Interviewer: A phenylalanine sits among charged neighbours at this site on a CBS domain containing membrane protein from Bacteroidota. We begin with these sequences.

Target: MEKRRYIPAKEIMDTNVVMVDGMATAAEAVRLLKERKVDALIVEKRHEFDAYGIVVMQDLLEAVIIAGRNPAEVNLFEIMSKPLITVSSTLDIKYVAKLMVDVGIKQVPVEEGGKYLGIISIRSLVLNSDRFTT

Starting nanobody: QVQLQESGGGLVQAGGSLRLSCAASGSISSIDRMGWYRQAPGKEREFVATIWSDGSTIYADSVKGRFTISRDNAKNTVYLQMNSLKPEDTAVYYCAVRVLGLGGGGGWRSYWGQGTQVTVSS

The predicted pose of the binder on its target:
């Protein structure tokens, strides 16, 4: 009852959005994740009618560590999720959380007007939930 | 709790065709991407083709124009039509699928088939 306040996605998103070409390697992706201090990369469209993709830490774990592939020889287009699932910047975080659970994703980009403004994670949802009580 | 069953491999003359299929079964809520990889003796596993839930595809340069990937979402099955086969296409072919299991726990996971042998004789 006490946490019934509307909180739009844009209030809690991480605005550090990093885009990458699908031809980049897993090795380049790991370096970029470390340098930019992010846990996900949005993968650029190949052409106007293509969809964006996303690569998260688990994709790299599975491809490089579990499968044992050379990270310099793995391209992001082969390990990414596509199409990119996003949420509106004005969507209440309650429904962001429900969507993320229902579709099985731990990170979701926030979109407004065709632009990716930020990324929400399960971690950020949980750790920031107390900021909006009262 | 996801099983992959590959079929359609075998021996074929150069210039011939084969169609591989891979059916996913078990605790499956949805499937994101499905794809094919191959591994020749003494070589690393290499990418062949991927198809996503929106129907978009990508192919390795070495197979473009000869191989076609497709999927049947109702059957959770991916296919690889291989035409104009060359001896260089000889390998064990593996399907790989990215699955969200029933119950939602653990999120998306990648599963690999056991592989099916394709041998192209000259």
């Amino acid at each position: 009852m006490e946490k019934r306040r509307y909180i739009p996605a844009k209030e809690i998103m991480d605005t550090n959005v990093v885009m990458v070409d699908g031809m980049a390697t897993a090795a380049e992706a790991v370096r970029l994740l470390k340098e930019r201090k992010v846990d996900a990369l949005i993968v650029e469209k190949r052409h106007e009618f293509d969809a964006y993709g996303i690569v998260v830490m688990q994709d790299l774990l599975e491809a490089v560590i579990i499968a044992g592939r050379n990270p310099a020889e793995v391209n992001l287009f082969e390990i990414m999720s596509k199409p990119l699932i996003t949420v509106s910047s004005t969507l209440d975080i309650k429904y962001v959380a429900k969507l993320m659970v229902d579709v099985g994703i731990k990170q979701v980009p926030v979109e407004e007007g065709g632009k990716y403004l930020g990324i929400i994670s399960i971690r950020s949802l949980v750790l920031n939930s107390d900021r909006f009580t009262t | 709790q996801v099983q992959l069953q590959e079929s359609g491999g075998g021996l074929v003359q150069a210039g011939g065709s084969l169609r591989l299929s891979c059916a996913a079964s078990g605790s499956i809520s949805s499937i994101d991407r499905m794809g094919w990889y191959r591994q020749a003796p003494g070589k690393e596993r290499e990418f062949v083709a991927t198809i996503w839930s929106d129907g978009s595809t990508i192919y390795a340069d070495s197979v473009k124009g000869r191989f076609t990937i497709s999927r049947d979402n109702a059957k959770n099955t991916v296919y690889l039509q291989m035409n104009s086969l060359k001896p260089e296409d000889t390998a064990v072919y593996y399907c790989a699928v990215r699955v969200l299991g029933l119950g939602g726990g653990g999120g998306w996971r990648s599963y690999w088939g056991q592989g099916t042998q394709v041998t192209v004789s000259s």

How should we read what follows?

Designer: All structures and binding outcomes are computed from models of the complex, and none is measured. Numbering runs sequentially along each chain, without an antibody scheme. Each trial is compared with the reference, the best design so far. That is initially the starting nanobody, which has no reliably modelled binding position.

Interviewer: What does Arg98Lys in the binder's CDR3 do?

Designer: It brings a large predicted gain and becomes the reference. The complex now takes a definite arrangement, with Lys98 forming a salt bridge to target Asp59 and a hydrogen bond to target Ser81. Arginine is also positive, so lysine's slimmer tip may be what suits this spot.

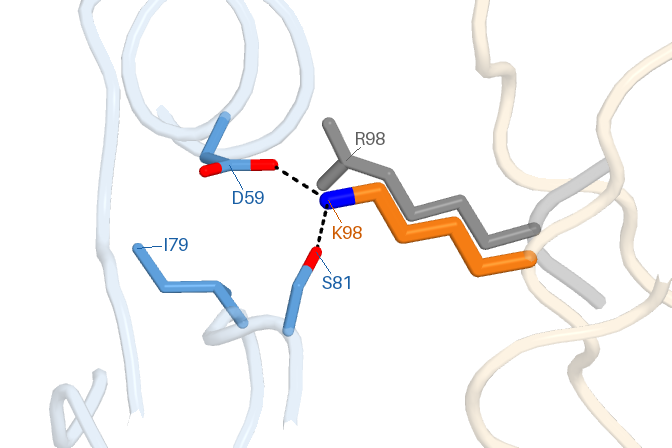
Arg98Lys near Asp59, Ile79 and Ser81, with the old side chain gray, the new one orange and target residues blue. In every panel, a dashed line is a polar contact in that particular model; the text counts only contacts that most of the models share.

Interviewer: And Ser110Asn, further along CDR3?

Designer: That is predicted to be neutral, so the reference stays. Both residues hydrogen-bond to target Glu62 through backbone and side chain. Asparagine also rests against the glutamate, to no evident benefit.

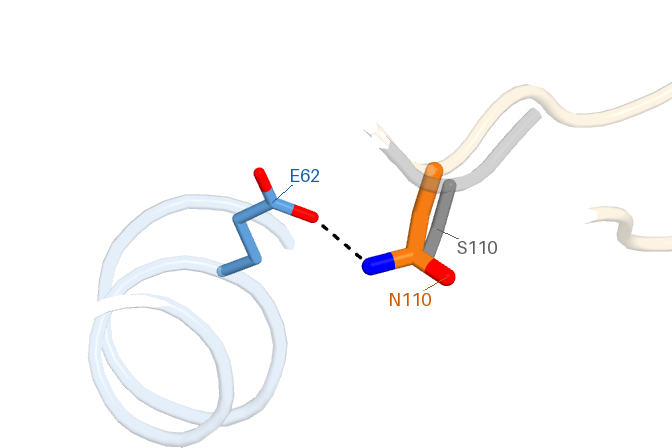
Ser110Asn beside target Glu62.

Interviewer: How does Asp54Ile fare in CDR2?

Designer: It underperforms in silico. Aspartate lies against target Pro83, and isoleucine extends that contact to Lys82. However, binder Ser56 gives up its hydrogen bond to Lys82 and bonds to target Arg46 and Asp50 instead. Removing a negative charge near the lysine may cost more than the added packing returns.

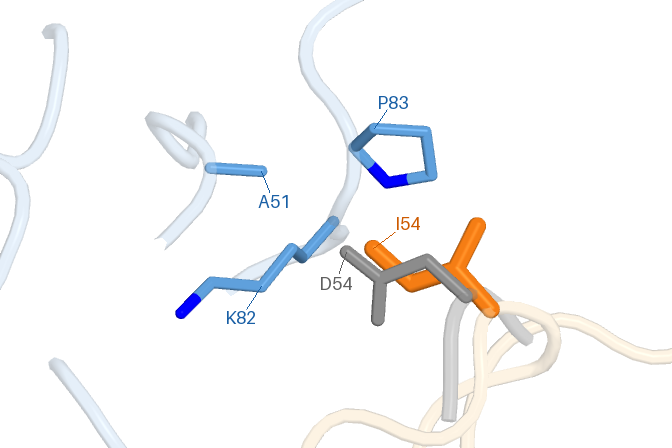
Asp54Ile with target Ala51, Lys82 and Pro83.

Interviewer: What about Leu100Pro in CDR3?

Designer: Predicted binding is much weaker. Leucine only grazes target Asp102, Val103 and Gly104, yet with proline the nanobody has no dependable placement. Proline restricts the backbone and lacks an amide hydrogen, so the likely problem is loop shape.

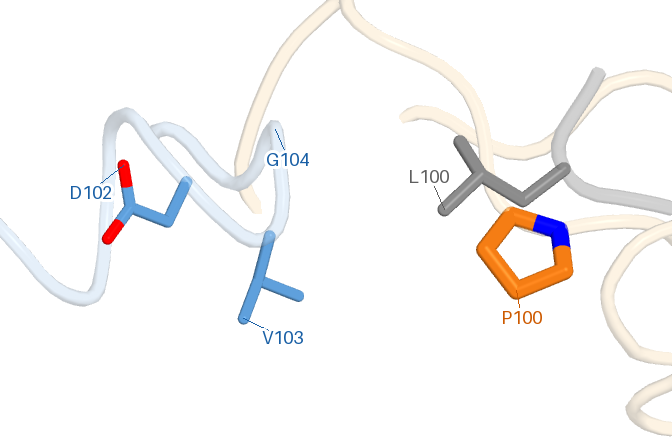
Leu100Pro near target Asp102, Val103 and Gly104.

Interviewer: Arg33Lys changes CDR1. What happens?

Designer: The result is a large predicted loss. Arginine hydrogen-bonds to the backbone of target Ile79 and Met80 and leans on Ile79. Lysine keeps all of this and also reaches the Glu78 backbone, so the contacts do not explain the drop. Arginine's broad, flat group may simply fit better.

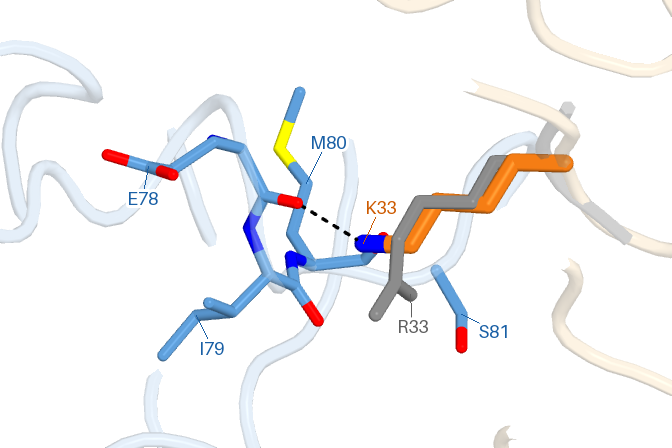
Arg33Lys alongside target Glu78, Ile79, Met80 and Ser81.

Interviewer: What comes of Ile58Tyr in CDR2?

Designer: It is predicted to be beneficial and is carried forward. Isoleucine contacts target Arg46 and Phe77, whereas tyrosine contacts Met23 and Phe77. Binder Phe47 loses its own contact with Phe77, but an aromatic ring plausibly covers this hydrophobic patch better than isoleucine does.

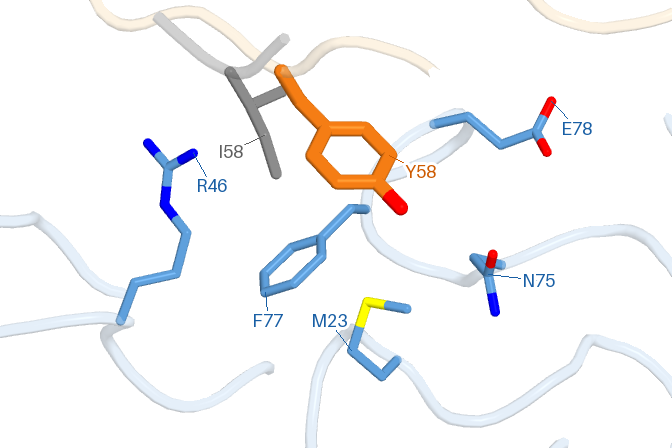
Ile58Tyr among target Met23, Arg46 and Phe77.

Interviewer: How does Asp32Leu/Trp108Thr, in CDR1 and CDR3, compare?

Designer: The pair is predicted to be severely damaging. Asp32 hydrogen-bonds to target Ser81, while leucine just brushes Lys82. Trp108 bonds to target Gln58 and the Val103 backbone and lies on Gly104, while the much smaller threonine hardly reaches that surface.

Despite new hydrogen bonds from binder Ser53 and Tyr58, Arg33 loses a salt bridge it makes to target Asp59 in the reference, and Ser110 loses its backbone bond to Glu62. Either replacement, or both, could be responsible.

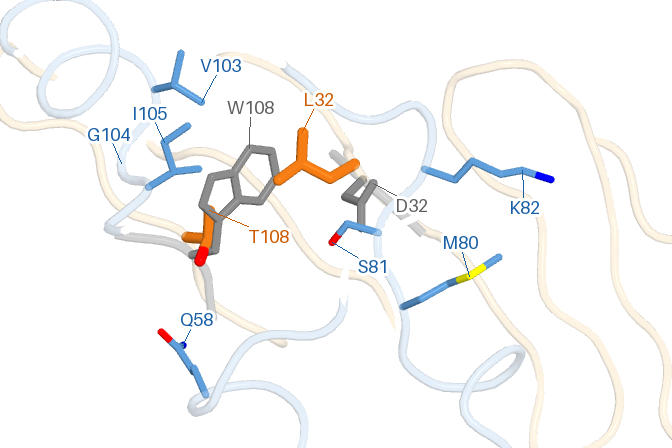
Asp32Leu/Trp108Thr with target Gln58, Ser81, Lys82, Val103 and Gly104.

Interviewer: And Ser56Gln/Lys98His, in CDR2 and CDR3?

Designer: Together they underperform badly in silico. In the reference, Ser56 bonds to target Lys82, and Lys98 engages Asp59 and Ser81. The variant has no trustworthy arrangement. Histidine is shorter than lysine and usually uncharged, making it a poor substitute in a salt bridge, but its effect cannot be separated from the glutamine's.

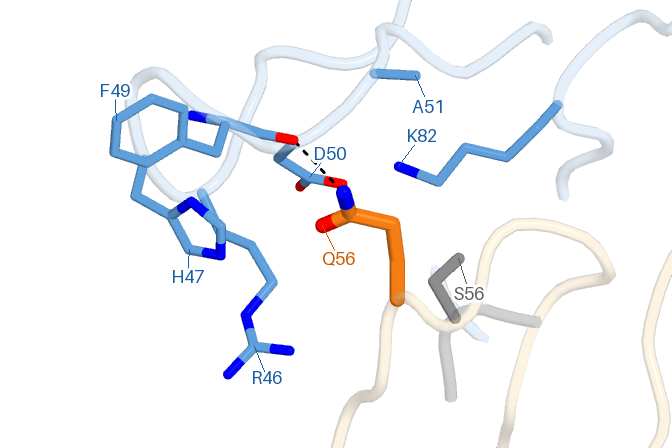
Ser56Gln near target Arg46, Asp50 and Lys82.

Interviewer: Where does Trp52Lys in CDR2 lead?

Designer: To far weaker predicted binding. Tryptophan spans target Phe77, Met80 and Lys82 and hydrogen-bonds to the Met80 backbone. With lysine, no convincing complex emerges. A flexible chain probably cannot replace that wide ring surface, and it would bring positive charge near target Lys82.

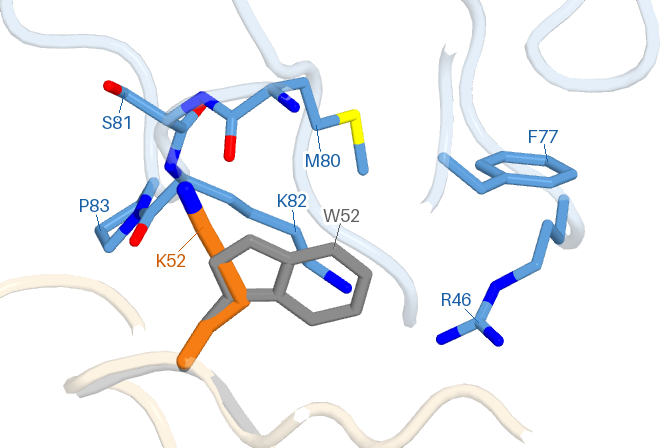
Trp52Lys laid onto the reference's pose, near target Phe77, Met80 and Lys82.

Interviewer: What is the outcome for Thr50Ile/Ser53Ala, both in CDR2?

Designer: This pair outperforms in silico and becomes the reference. Thr50 only skims target Phe77, whereas Ile50 packs against Glu78. Ser53 has little contact with target Lys82 and Pro83, whereas Ala53 makes a backbone-to-backbone hydrogen bond with Lys82.

Binder Arg33 gains a bond to the Glu78 backbone, Phe47 regains Phe77, and Trp52 moves its backbone partner from Met80 to Phe77, though Tyr58 leaves Met23. The loop seems to settle more snugly, but neither replacement can claim the credit alone.

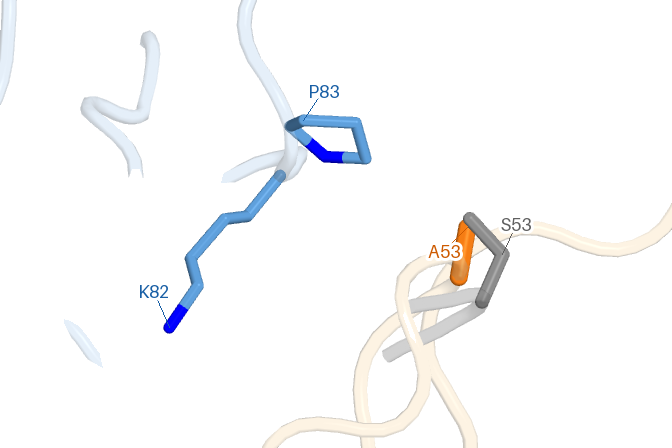
Ser53Ala beside target Lys82 and Pro83.

Interviewer: What if Lys98Arg restores the original CDR3 residue?

Designer: That is predicted to be strongly deleterious. Arginine keeps the salt bridge to target Asp59 and the bond to Ser81, but binder Ser110 loses its backbone bond to Glu62. Perhaps the bulkier tip displaces the loop. Lysine is thus favored over arginine in both backgrounds.

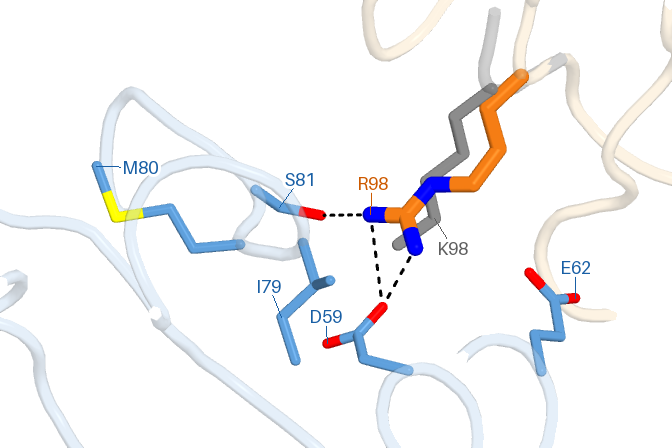
Lys98Arg with target Asp59, Glu62 and Ser81.

Interviewer: How about Ser110His in CDR3?

Designer: It is predicted to be tolerated, leaving the reference in place. Histidine retains serine's backbone bond to target Glu62, bonds to Asp59, and nestles against both and Ile79. Binder Asp32, Lys98 and Leu100 gain contacts too, but Arg33 loses its Asp59 salt bridge and its hold on Ile79. These changes appear to cancel.

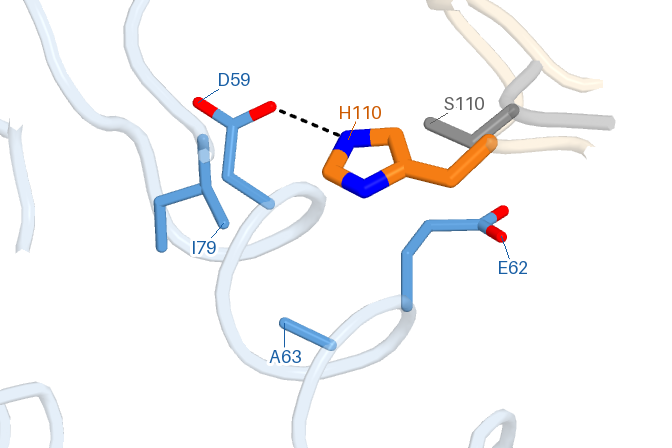
Ser110His among target Asp59, Glu62 and Ile79.

Interviewer: What does Ile50Leu do in CDR2?

Designer: Predicted binding is weaker. Leucine touches target Phe77 as well as isoleucine's partner, Glu78. Yet the Arg33 salt bridge to Asp59 disappears, as do the bonds from binder Trp52 and Ala53 to the target backbone. Moving the branch point outward may nudge these neighbours out of position.

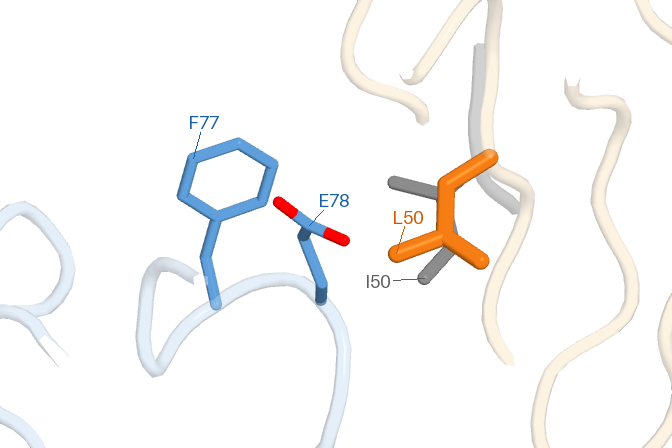
Ile50Leu against target Phe77 and Glu78.

Interviewer: And Ile50Arg at the same position?

Designer: The predicted loss is large. Arginine replaces the packing on target Glu78 with a bond to its backbone, and forms no salt bridge. Binder Tyr37 loses its bond to Glu78, and Arg33 loses the Glu78 and Met80 backbones. New contacts from Arg33, Trp52 and Leu100 do not compensate. The long side chain probably disturbs an already occupied region.

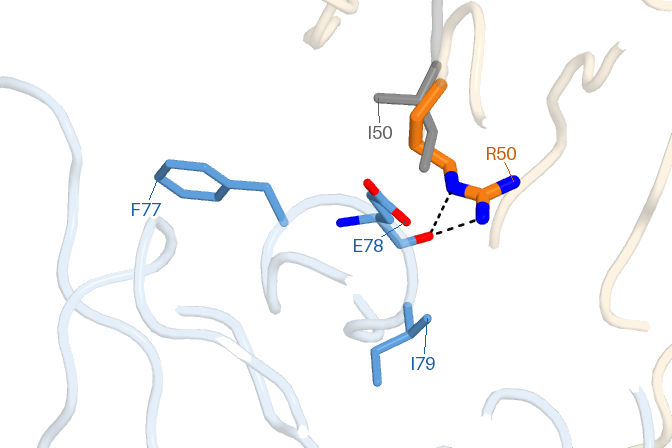
Ile50Arg near target Phe77, Glu78 and Ile79.

Interviewer: How does Asp54Tyr in CDR2 turn out?

Designer: It is predicted to be highly deleterious. Aspartate rests on target Lys82 and Pro83, although uncomfortably near the like charge of Asp50. Tyrosine removes that repulsion and lies on Ala51 and Pro83. Binder Ser56 and Tyr58 pick up target Arg46, but the Arg33 salt bridge and the bonds from Trp52 and Ala53 to the backbone are lost. As with isoleucine, a larger, uncharged residue seems to shift CDR2 unfavorably.

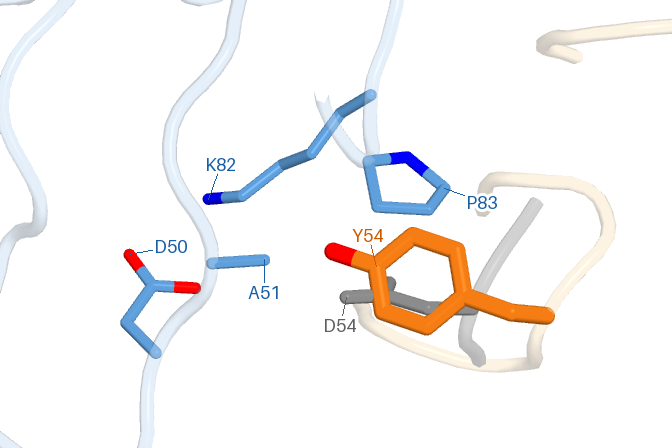
Asp54Tyr with target Asp50, Ala51, Lys82 and Pro83.

Interviewer: What about Ile50Tyr in that loop?

Designer: It underperforms by a wide margin in silico. Tyrosine still packs against target Glu78, and binder Asp32, Ala53 and Tyr58 find new contacts. However, Trp52 loses both its packing and its hydrogen bond with Phe77, and Arg33 loses Asp59. The ring probably crowds the tryptophan.

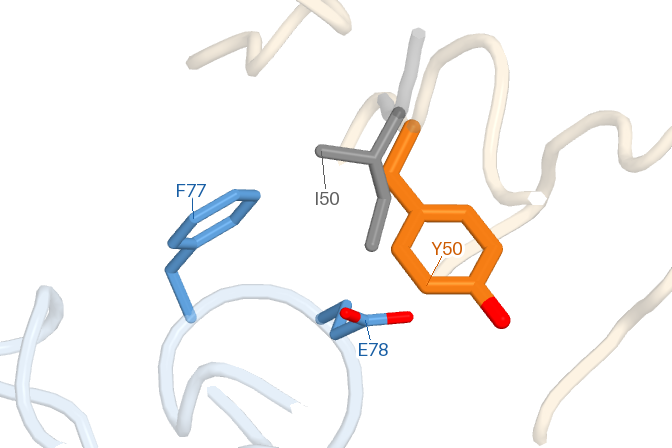
Ile50Tyr beside target Phe77 and Glu78.

Interviewer: Which design is best overall?

Designer: The one carrying Thr50Ile/Ser53Ala/Ile58Tyr/Arg98Lys. Its interface is modelled with confidence, and its predicted binding is far stronger than the starting nanobody's.

Final nanobody: QVQLQESGGGLVQAGGSLRLSCAASGSISSIDRMGWYRQAPGKEREFVAIIWADGSTYYADSVKGRFTISRDNAKNTVYLQMNSLKPEDTAVYYCAVKVLGLGGGGGWRSYWGQGTQVTVSS

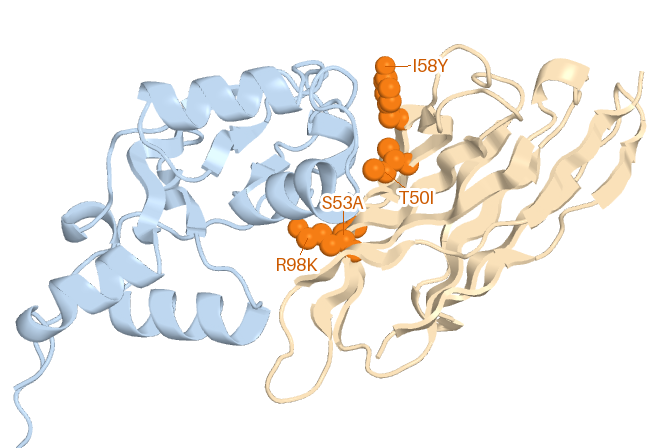
The final complex, with the target pale blue, the binder pale orange and side chains that differ from the start as orange spheres.

Interviewer: So what does this target want from a binder?

Designer: The predictions favor aromatic cover for target Phe77, supplied by binder Trp52, Tyr58 and Phe47, along with hydrogen bonds to the target backbone from Phe77 to Lys82. Near target Asp59 they favor specific positive residues: arginine at binder position 33 and lysine at 98.

In CDR2, they favor compact, beta-branched isoleucine at 50, paired with alanine at 53, and aspartate at 54 beside target Lys82. Binder Asp32, Ser56 and Trp108 contact target Ser81, Lys82 and Gly104 respectively and look worth keeping, though each is changed only as part of a pair. Position 110 accepts serine, asparagine or histidine, all of which keep the backbone bond to target Glu62.

The predictions argue against exchanging lysine and arginine at 33 or 98, and against lysine at 52 or proline at 100. They also disfavor leucine or larger residues at 50 and bulky uncharged ones at 54, where a new local contact tends to come at the expense of the neighbours' bonds.